# Designing a minibinder against an AMP-binding protein

The target is an AMP-binding protein from Enterobacteriaceae, possibly a single domain of it.

Target sequence: DPRTSARLIQRHRVSVVHFVPSMLNLFVEYLEMKQDPRLTASLRLVFSSGEKLTVHSVARFYQSVAQGDLINLYGPTEAAIDVSH

Starting binder: QRRLVINFGGPPPSKEKREKYKEKIGDPDVVIVSISPDTLTIIYPNGTTETVPLSELSEDELDQKLIDALRQ

Co-folded model of the target and the binder:
Amino acid sequence: DPRTSARLIQRHRVSVVHFVPSMLNLFVEYLEMKQDPRLTASLRLVFSSGEKLTVHSVARFYQSVAQGDLINLYGPTEAAIDVSH
Amino acid sequence: QRRLVINFGGPPPSKEKREKYKEKIGDPDVVIVSISPDTLTIIYPNGTTETVPLSELSEDELDQKLIDALRQ
């Protein structure tokens, strides 16, 4: 539930989160609807793991999230990373 | 003082994934909270794990769990 995610991030000033790609997409859609940068003002690192983090999804993220770097844990630097889902 | 990582959806992260979080953050003193549809899982820096059904928690109790986890 992306509403709950945004609430917890803002309430607890969360700086680091992880979303699977499908949840990241829903979260970004929620942010596009709310148009409130305060919801994500605390973010510094947003991890995503799993396949298929598309160019479109990355672009939507950076257009909607107030701040924070999107880091895909699936890449070569993380060779053994998503085994345990 | 203590860093909080919230994992939304999916299973609690593996040990390898937790080490990647610590590496990218630059701080090993990390509490990881995984929120799945049914379950809240808290993983402390020493690997100790606490699991609670979400149906047992009100919204305020969820907030308090996160606050308490940061203080421990």

All structures and effects described here come from computational prediction, and real binding may differ.

## Round 1: F8I

F8I is predicted to destabilize the complex. On the binder's first strand, Phe8 rests against target Ser5, Ile9, Val17 and Phe19. Isoleucine keeps the backbone hydrogen bond to target His18 but otherwise reaches only Phe19, probably because it is too short to fill this largely hydrophobic site. The starting design remains the baseline.

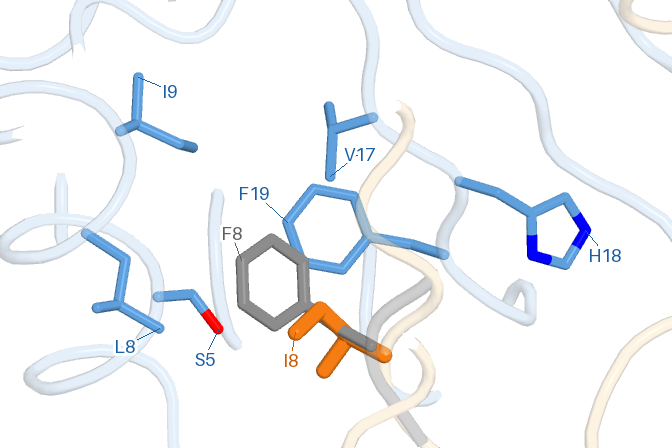
F8I near target Ser5, Ile9, Val17 and Phe19, with the old side chain gray, the new one orange and target residues blue. Only one of the repeated predictions is pictured each time, with dashes for its possible hydrogen bonds; some don't hold up in repeat predictions, and the text doesn't count them.

## Round 2: P13A and D63N

This pair is predicted to bind more weakly and is dropped. Loop position 13 makes no lasting contact either way. In the binder's second helix, Asn63 keeps Asp63's hydrogen bond to target His12 and meets Arg11, but forfeits the salt bridge to Arg7. The missing charge is a plausible cause.

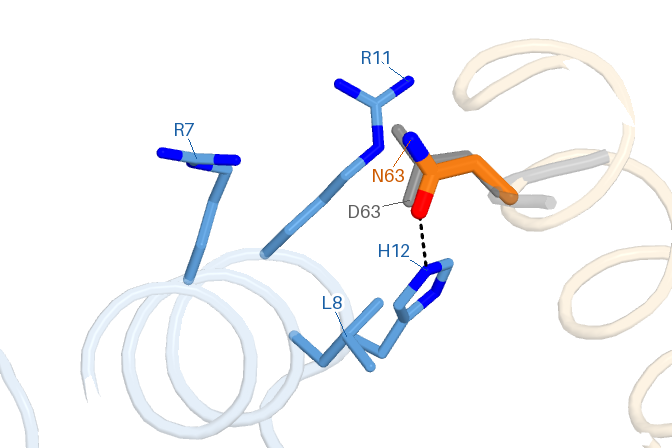
D63N beside target Arg7, Arg11 and His12.

## Round 3: L4I and S14Q

Predicted binding is essentially unchanged by L4I and S14Q, so the baseline stays. Binder Leu4 only grazes target Val14 and Val16, and isoleucine just brushes Val16. Loop position 14 engages the target with neither side chain.

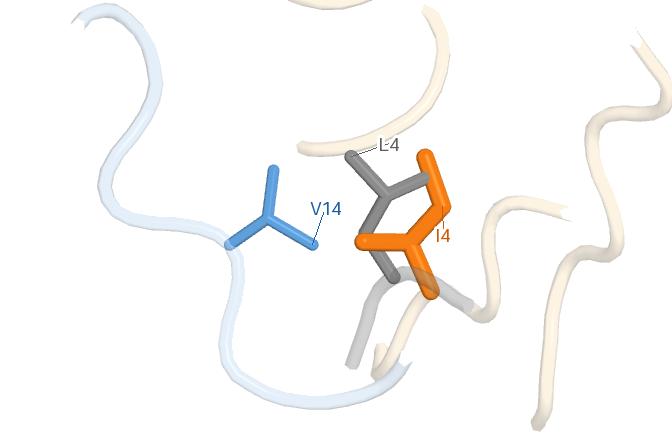
L4I near target Val14.

## Round 4: P13V and K20P

Together, these mutations are predicted to destabilize the complex and are discarded. Binder position 13 still makes no steady contact. Pro20 trades lysine's glancing approach to target Thr77 and Glu78 for contact with Leu73, while binder Lys17 loses its hydrogen bond to target Ser49. Proline lacks a backbone NH and may disturb the first helix.

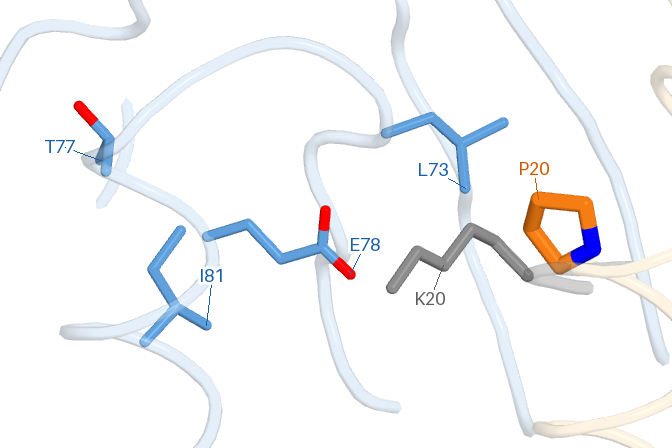
K20P with target Leu73, Thr77 and Glu78.

## Round 5: V5Y and Y21L

V5Y with Y21L leaves predicted stability about level and is not kept. Binder Tyr5 extends beyond valine's partner, target Val16, to His18 and Phe47. In the first helix, Leu21 retains Phe47 but gives up tyrosine's contacts with target His18 and Leu73. One ring may be compensating for the other.

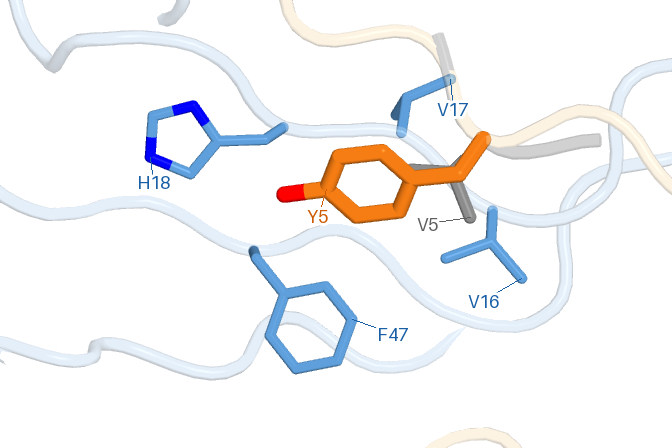
V5Y beside target Val16, His18 and Phe47.

## Round 6: S14E and K24E

These mutations make little difference to predicted binding, and the baseline stands. Binder position 14 remains uninvolved. Glu24, like Lys24, lies against target Phe47 and Ile71, suggesting that the hydrocarbon stem matters more here than the charge at its tip.

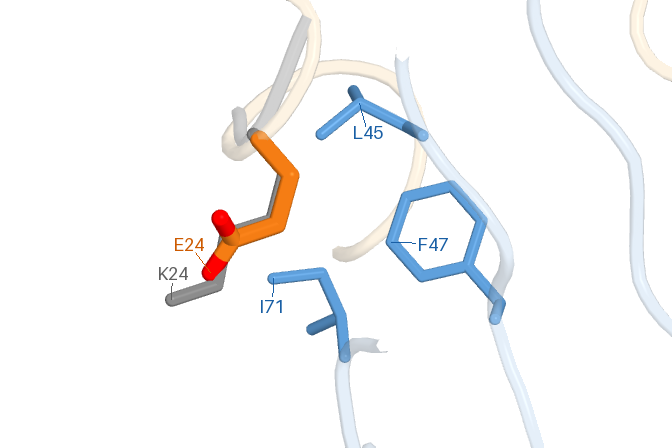
K24E against target Phe47 and Ile71.

## Round 7: K17E

The K17E binder is predicted to bind more tightly and becomes the baseline. Lys17, in the first helix, hydrogen-bonds to target Ser49, whereas glutamate only skims His18, Ser49 and Leu73. Target His18 exchanges its hydrogen bond with binder Asn7 for one with Tyr21, which leaves target Leu73. That exchange also occurs in round 2, so it cannot fully explain the gain.

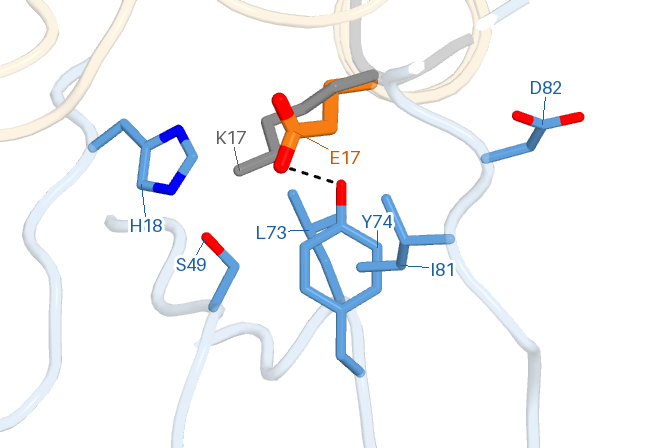
K17E near target His18, Ser49 and Leu73.

## Round 8: L4W and K20Y

Weaker binding is predicted for L4W with K20Y, and neither is retained. Binder Trp4 reaches target His12 and Val14, where leucine made little contact. Tyr20 adds target Phe47 to the Leu73 contact that Lys20 now makes. The added contacts do not explain the loss, though bulky rings may fit awkwardly.

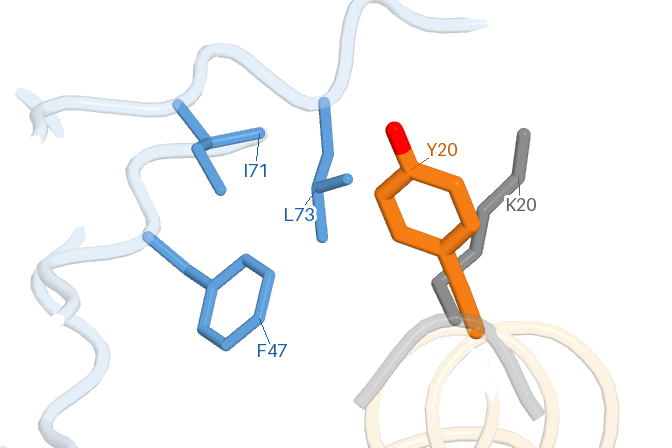
K20Y beside target Phe47 and Leu73.

## Round 9: V5W and E59R

This combination is predicted to destabilize the complex severely and is dropped. In the binder's second helix, Glu59 forms a salt bridge with target Arg7; Arg59 instead brings positive charges together. Trp5 adds target Val17 to Val16, while binder Tyr21 loses target His18. Repulsion and crowding could both contribute.

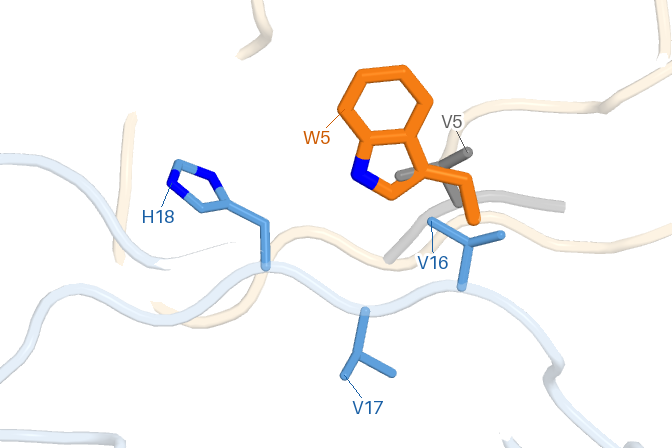
V5W near target Val16, Val17 and His18.

## Round 10: V30I and E59D

V30I and E59D are predicted to stabilize the complex, and both enter the baseline. Position 30, on the binder's second strand, has no steady target contact before or after. The shorter Asp59 still lies against target Arg7 but lacks the salt bridge. That bridge appears dispensable, though the contacts leave the improvement unexplained.

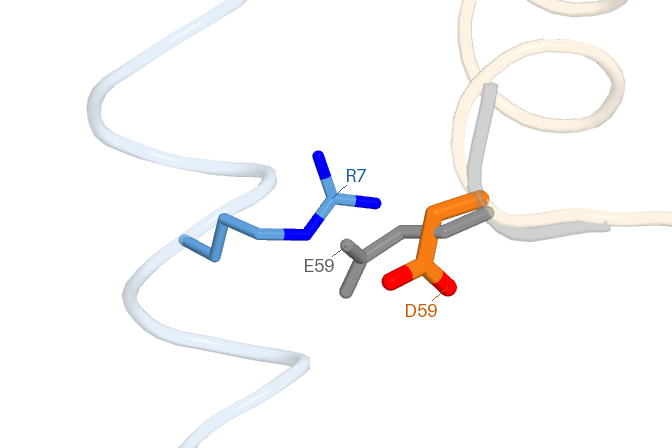
E59D next to target Arg7.

## Round 11: Y21T and D63E

With Y21T and D63E, the design is predicted to bind far more weakly and is set aside. Its placement is too uncertain for new contacts to be read. Threonine may be too small to replace binder Tyr21 against target His18 and Phe47, and glutamate may be too long to match Asp63's bonds to target Arg7 and His12.

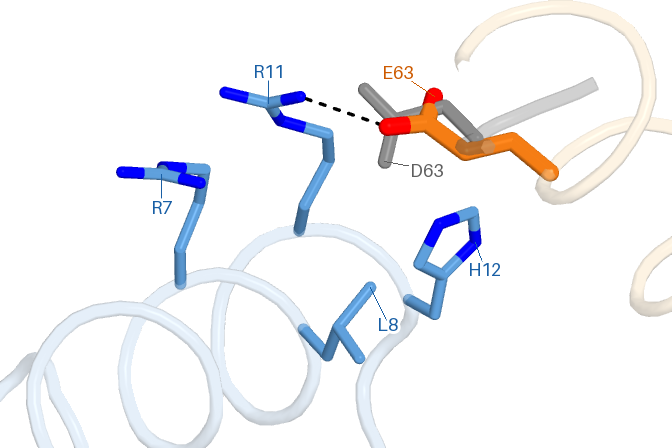
D63E with target Arg7, Arg11 and His12.

## Round 12: L4P and I67A

These mutations are predicted to destabilize the complex greatly, so the baseline holds. Binder Ile67, in the second helix, leans on target His12, which alanine scarcely reaches. Pro4 stays marginal to the interface but may distort the first strand. Binder Asp59 also loses target Arg7.

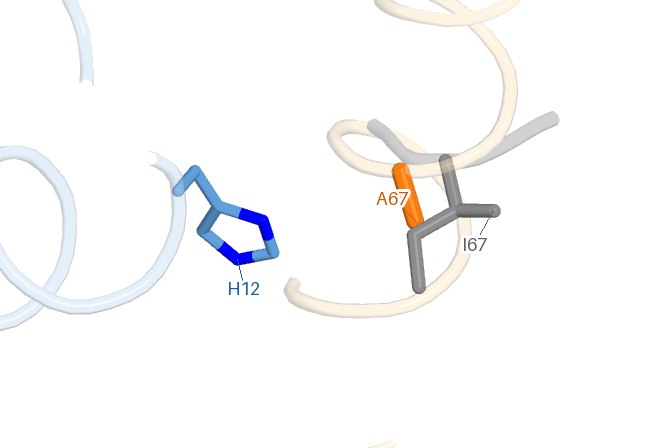
I67A beside target His12.

## Round 13: P28K and L70Q

Tighter binding is predicted for P28K with L70Q, and both are carried forward. Neither loop position 28 nor helical position 70 of the binder contacts the target steadily, before or after. The more polar side chains may suit the binder's own fold, but the interface offers no explanation.

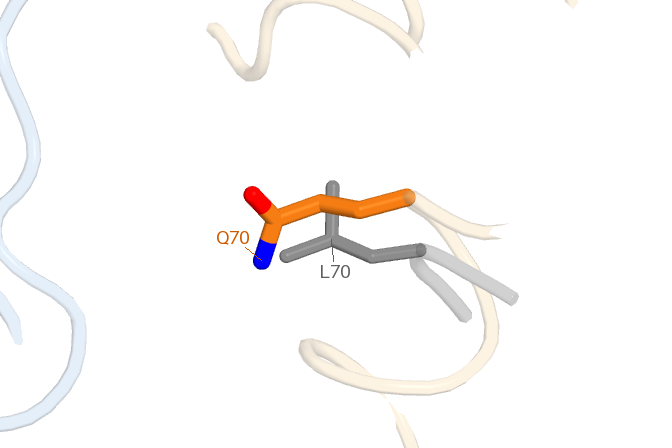
L70Q, with no target residue close enough to be drawn.

## Round 14: V5F and E16L

This pair is predicted to bind more weakly and is not adopted. Binder Phe5 spreads from target Val16 onto Val17, His18 and Phe47, while Tyr21 loses His18, as it does alongside Trp5. Rings at positions 5 and 21 may compete for space. Binder Leu16 loses glutamate's faint contact with target Val83.

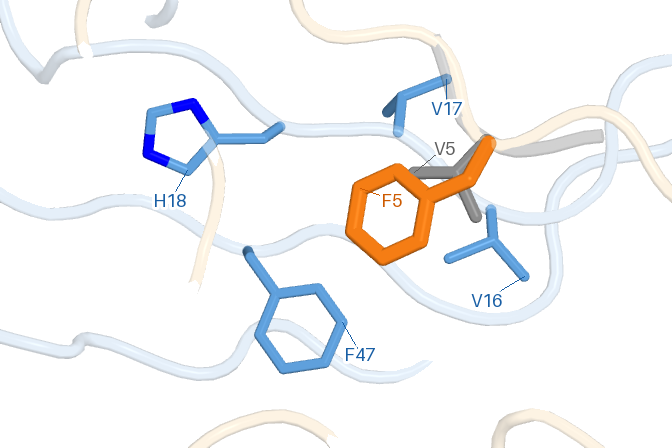
V5F against target Val16, Val17, His18 and Phe47.

## Round 15: G10V and D63Q

G10V and D63Q are predicted to destabilize the complex sharply, and both are discarded. In a binder loop, Val10 meets target Val20, which glycine only approaches. Gln63, like Asn63, keeps the hydrogen bond to target His12 without the Arg7 salt bridge, and binder Asp59 and Leu62 lose target Arg7 and Leu8. Lost charge or a stiffer loop could be responsible.

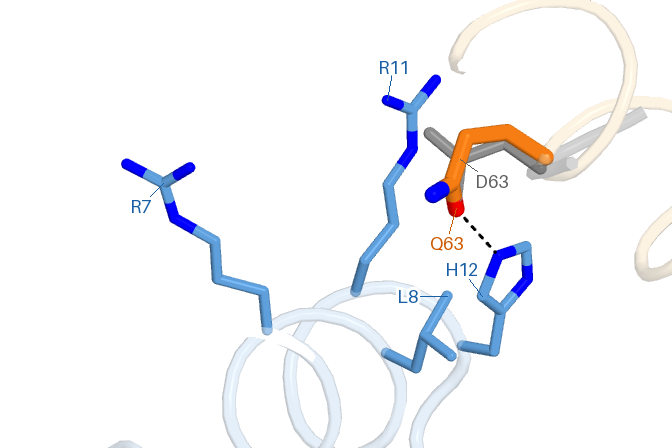
D63Q near target Arg7, Leu8, Arg11 and His12.

## Round 16: E16R

E16R has little effect on predicted binding and is not kept. In the binder's first helix, Glu16 only grazes target Val83, while arginine forms a salt bridge with Glu78. An ion pair at the interface's edge may barely repay the cost of displacing water.

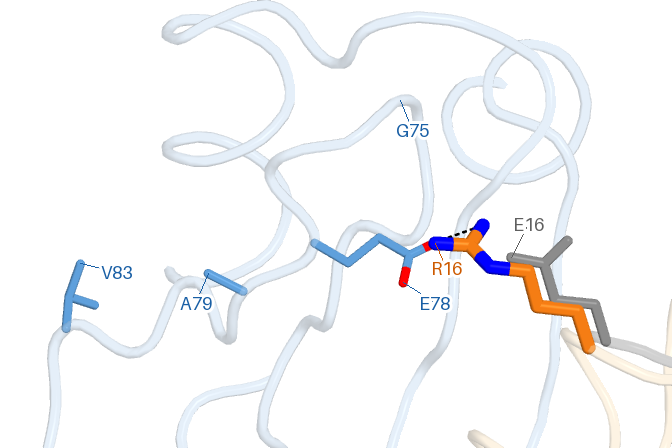
E16R near target Glu78 and Val83.

## The final design

The best design is the baseline from round 13, carrying K17E, P28K, V30I, E59D and L70Q. It is predicted to bind far more tightly than the start, with a confidently modelled interface.

Final binder: QRRLVINFGGPPPSKEEREKYKEKIGDKDIVIVSISPDTLTIIYPNGTTETVPLSELSDDELDQKLIDAQRQ

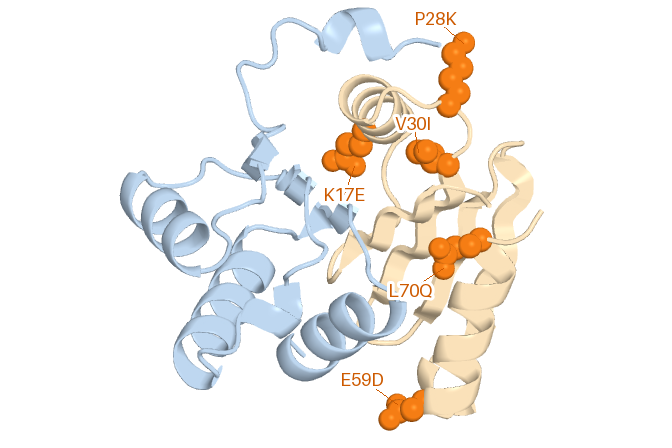
The final complex, with the target pale blue, the binder pale orange and side chains that differ from the start as orange spheres.

## What this target wants

The predictions favor a binder strand that pairs with target Val16 and His18 through the backbones of Ile6 and Phe8. Position 8 suits a large aromatic side chain reaching target Ile9, Val17 and Phe19.

In the first helix, they favor Tyr21 against target His18 and Phe47, with a compact Val5 nearby. Glutamate is preferred to lysine at binder position 17 and hydrogen-bonds to target Ser49 in the final model. Position 24 appears to tolerate either charge.

In the second helix, they favor Asp63 bridging target Arg7 and His12, aspartate at 59, and hydrophobic Leu62, Leu66 and Ile67 against target Leu8 and His12.

Shrinking Phe8 is disfavored. So, less certainly because the mutations come in pairs, are replacing Asp63, trimming Ile67, placing a positive charge near target Arg7, crowding Tyr21 with another ring, and putting proline into the first strand or helix. Extra contacts alone do not ensure tighter predicted binding.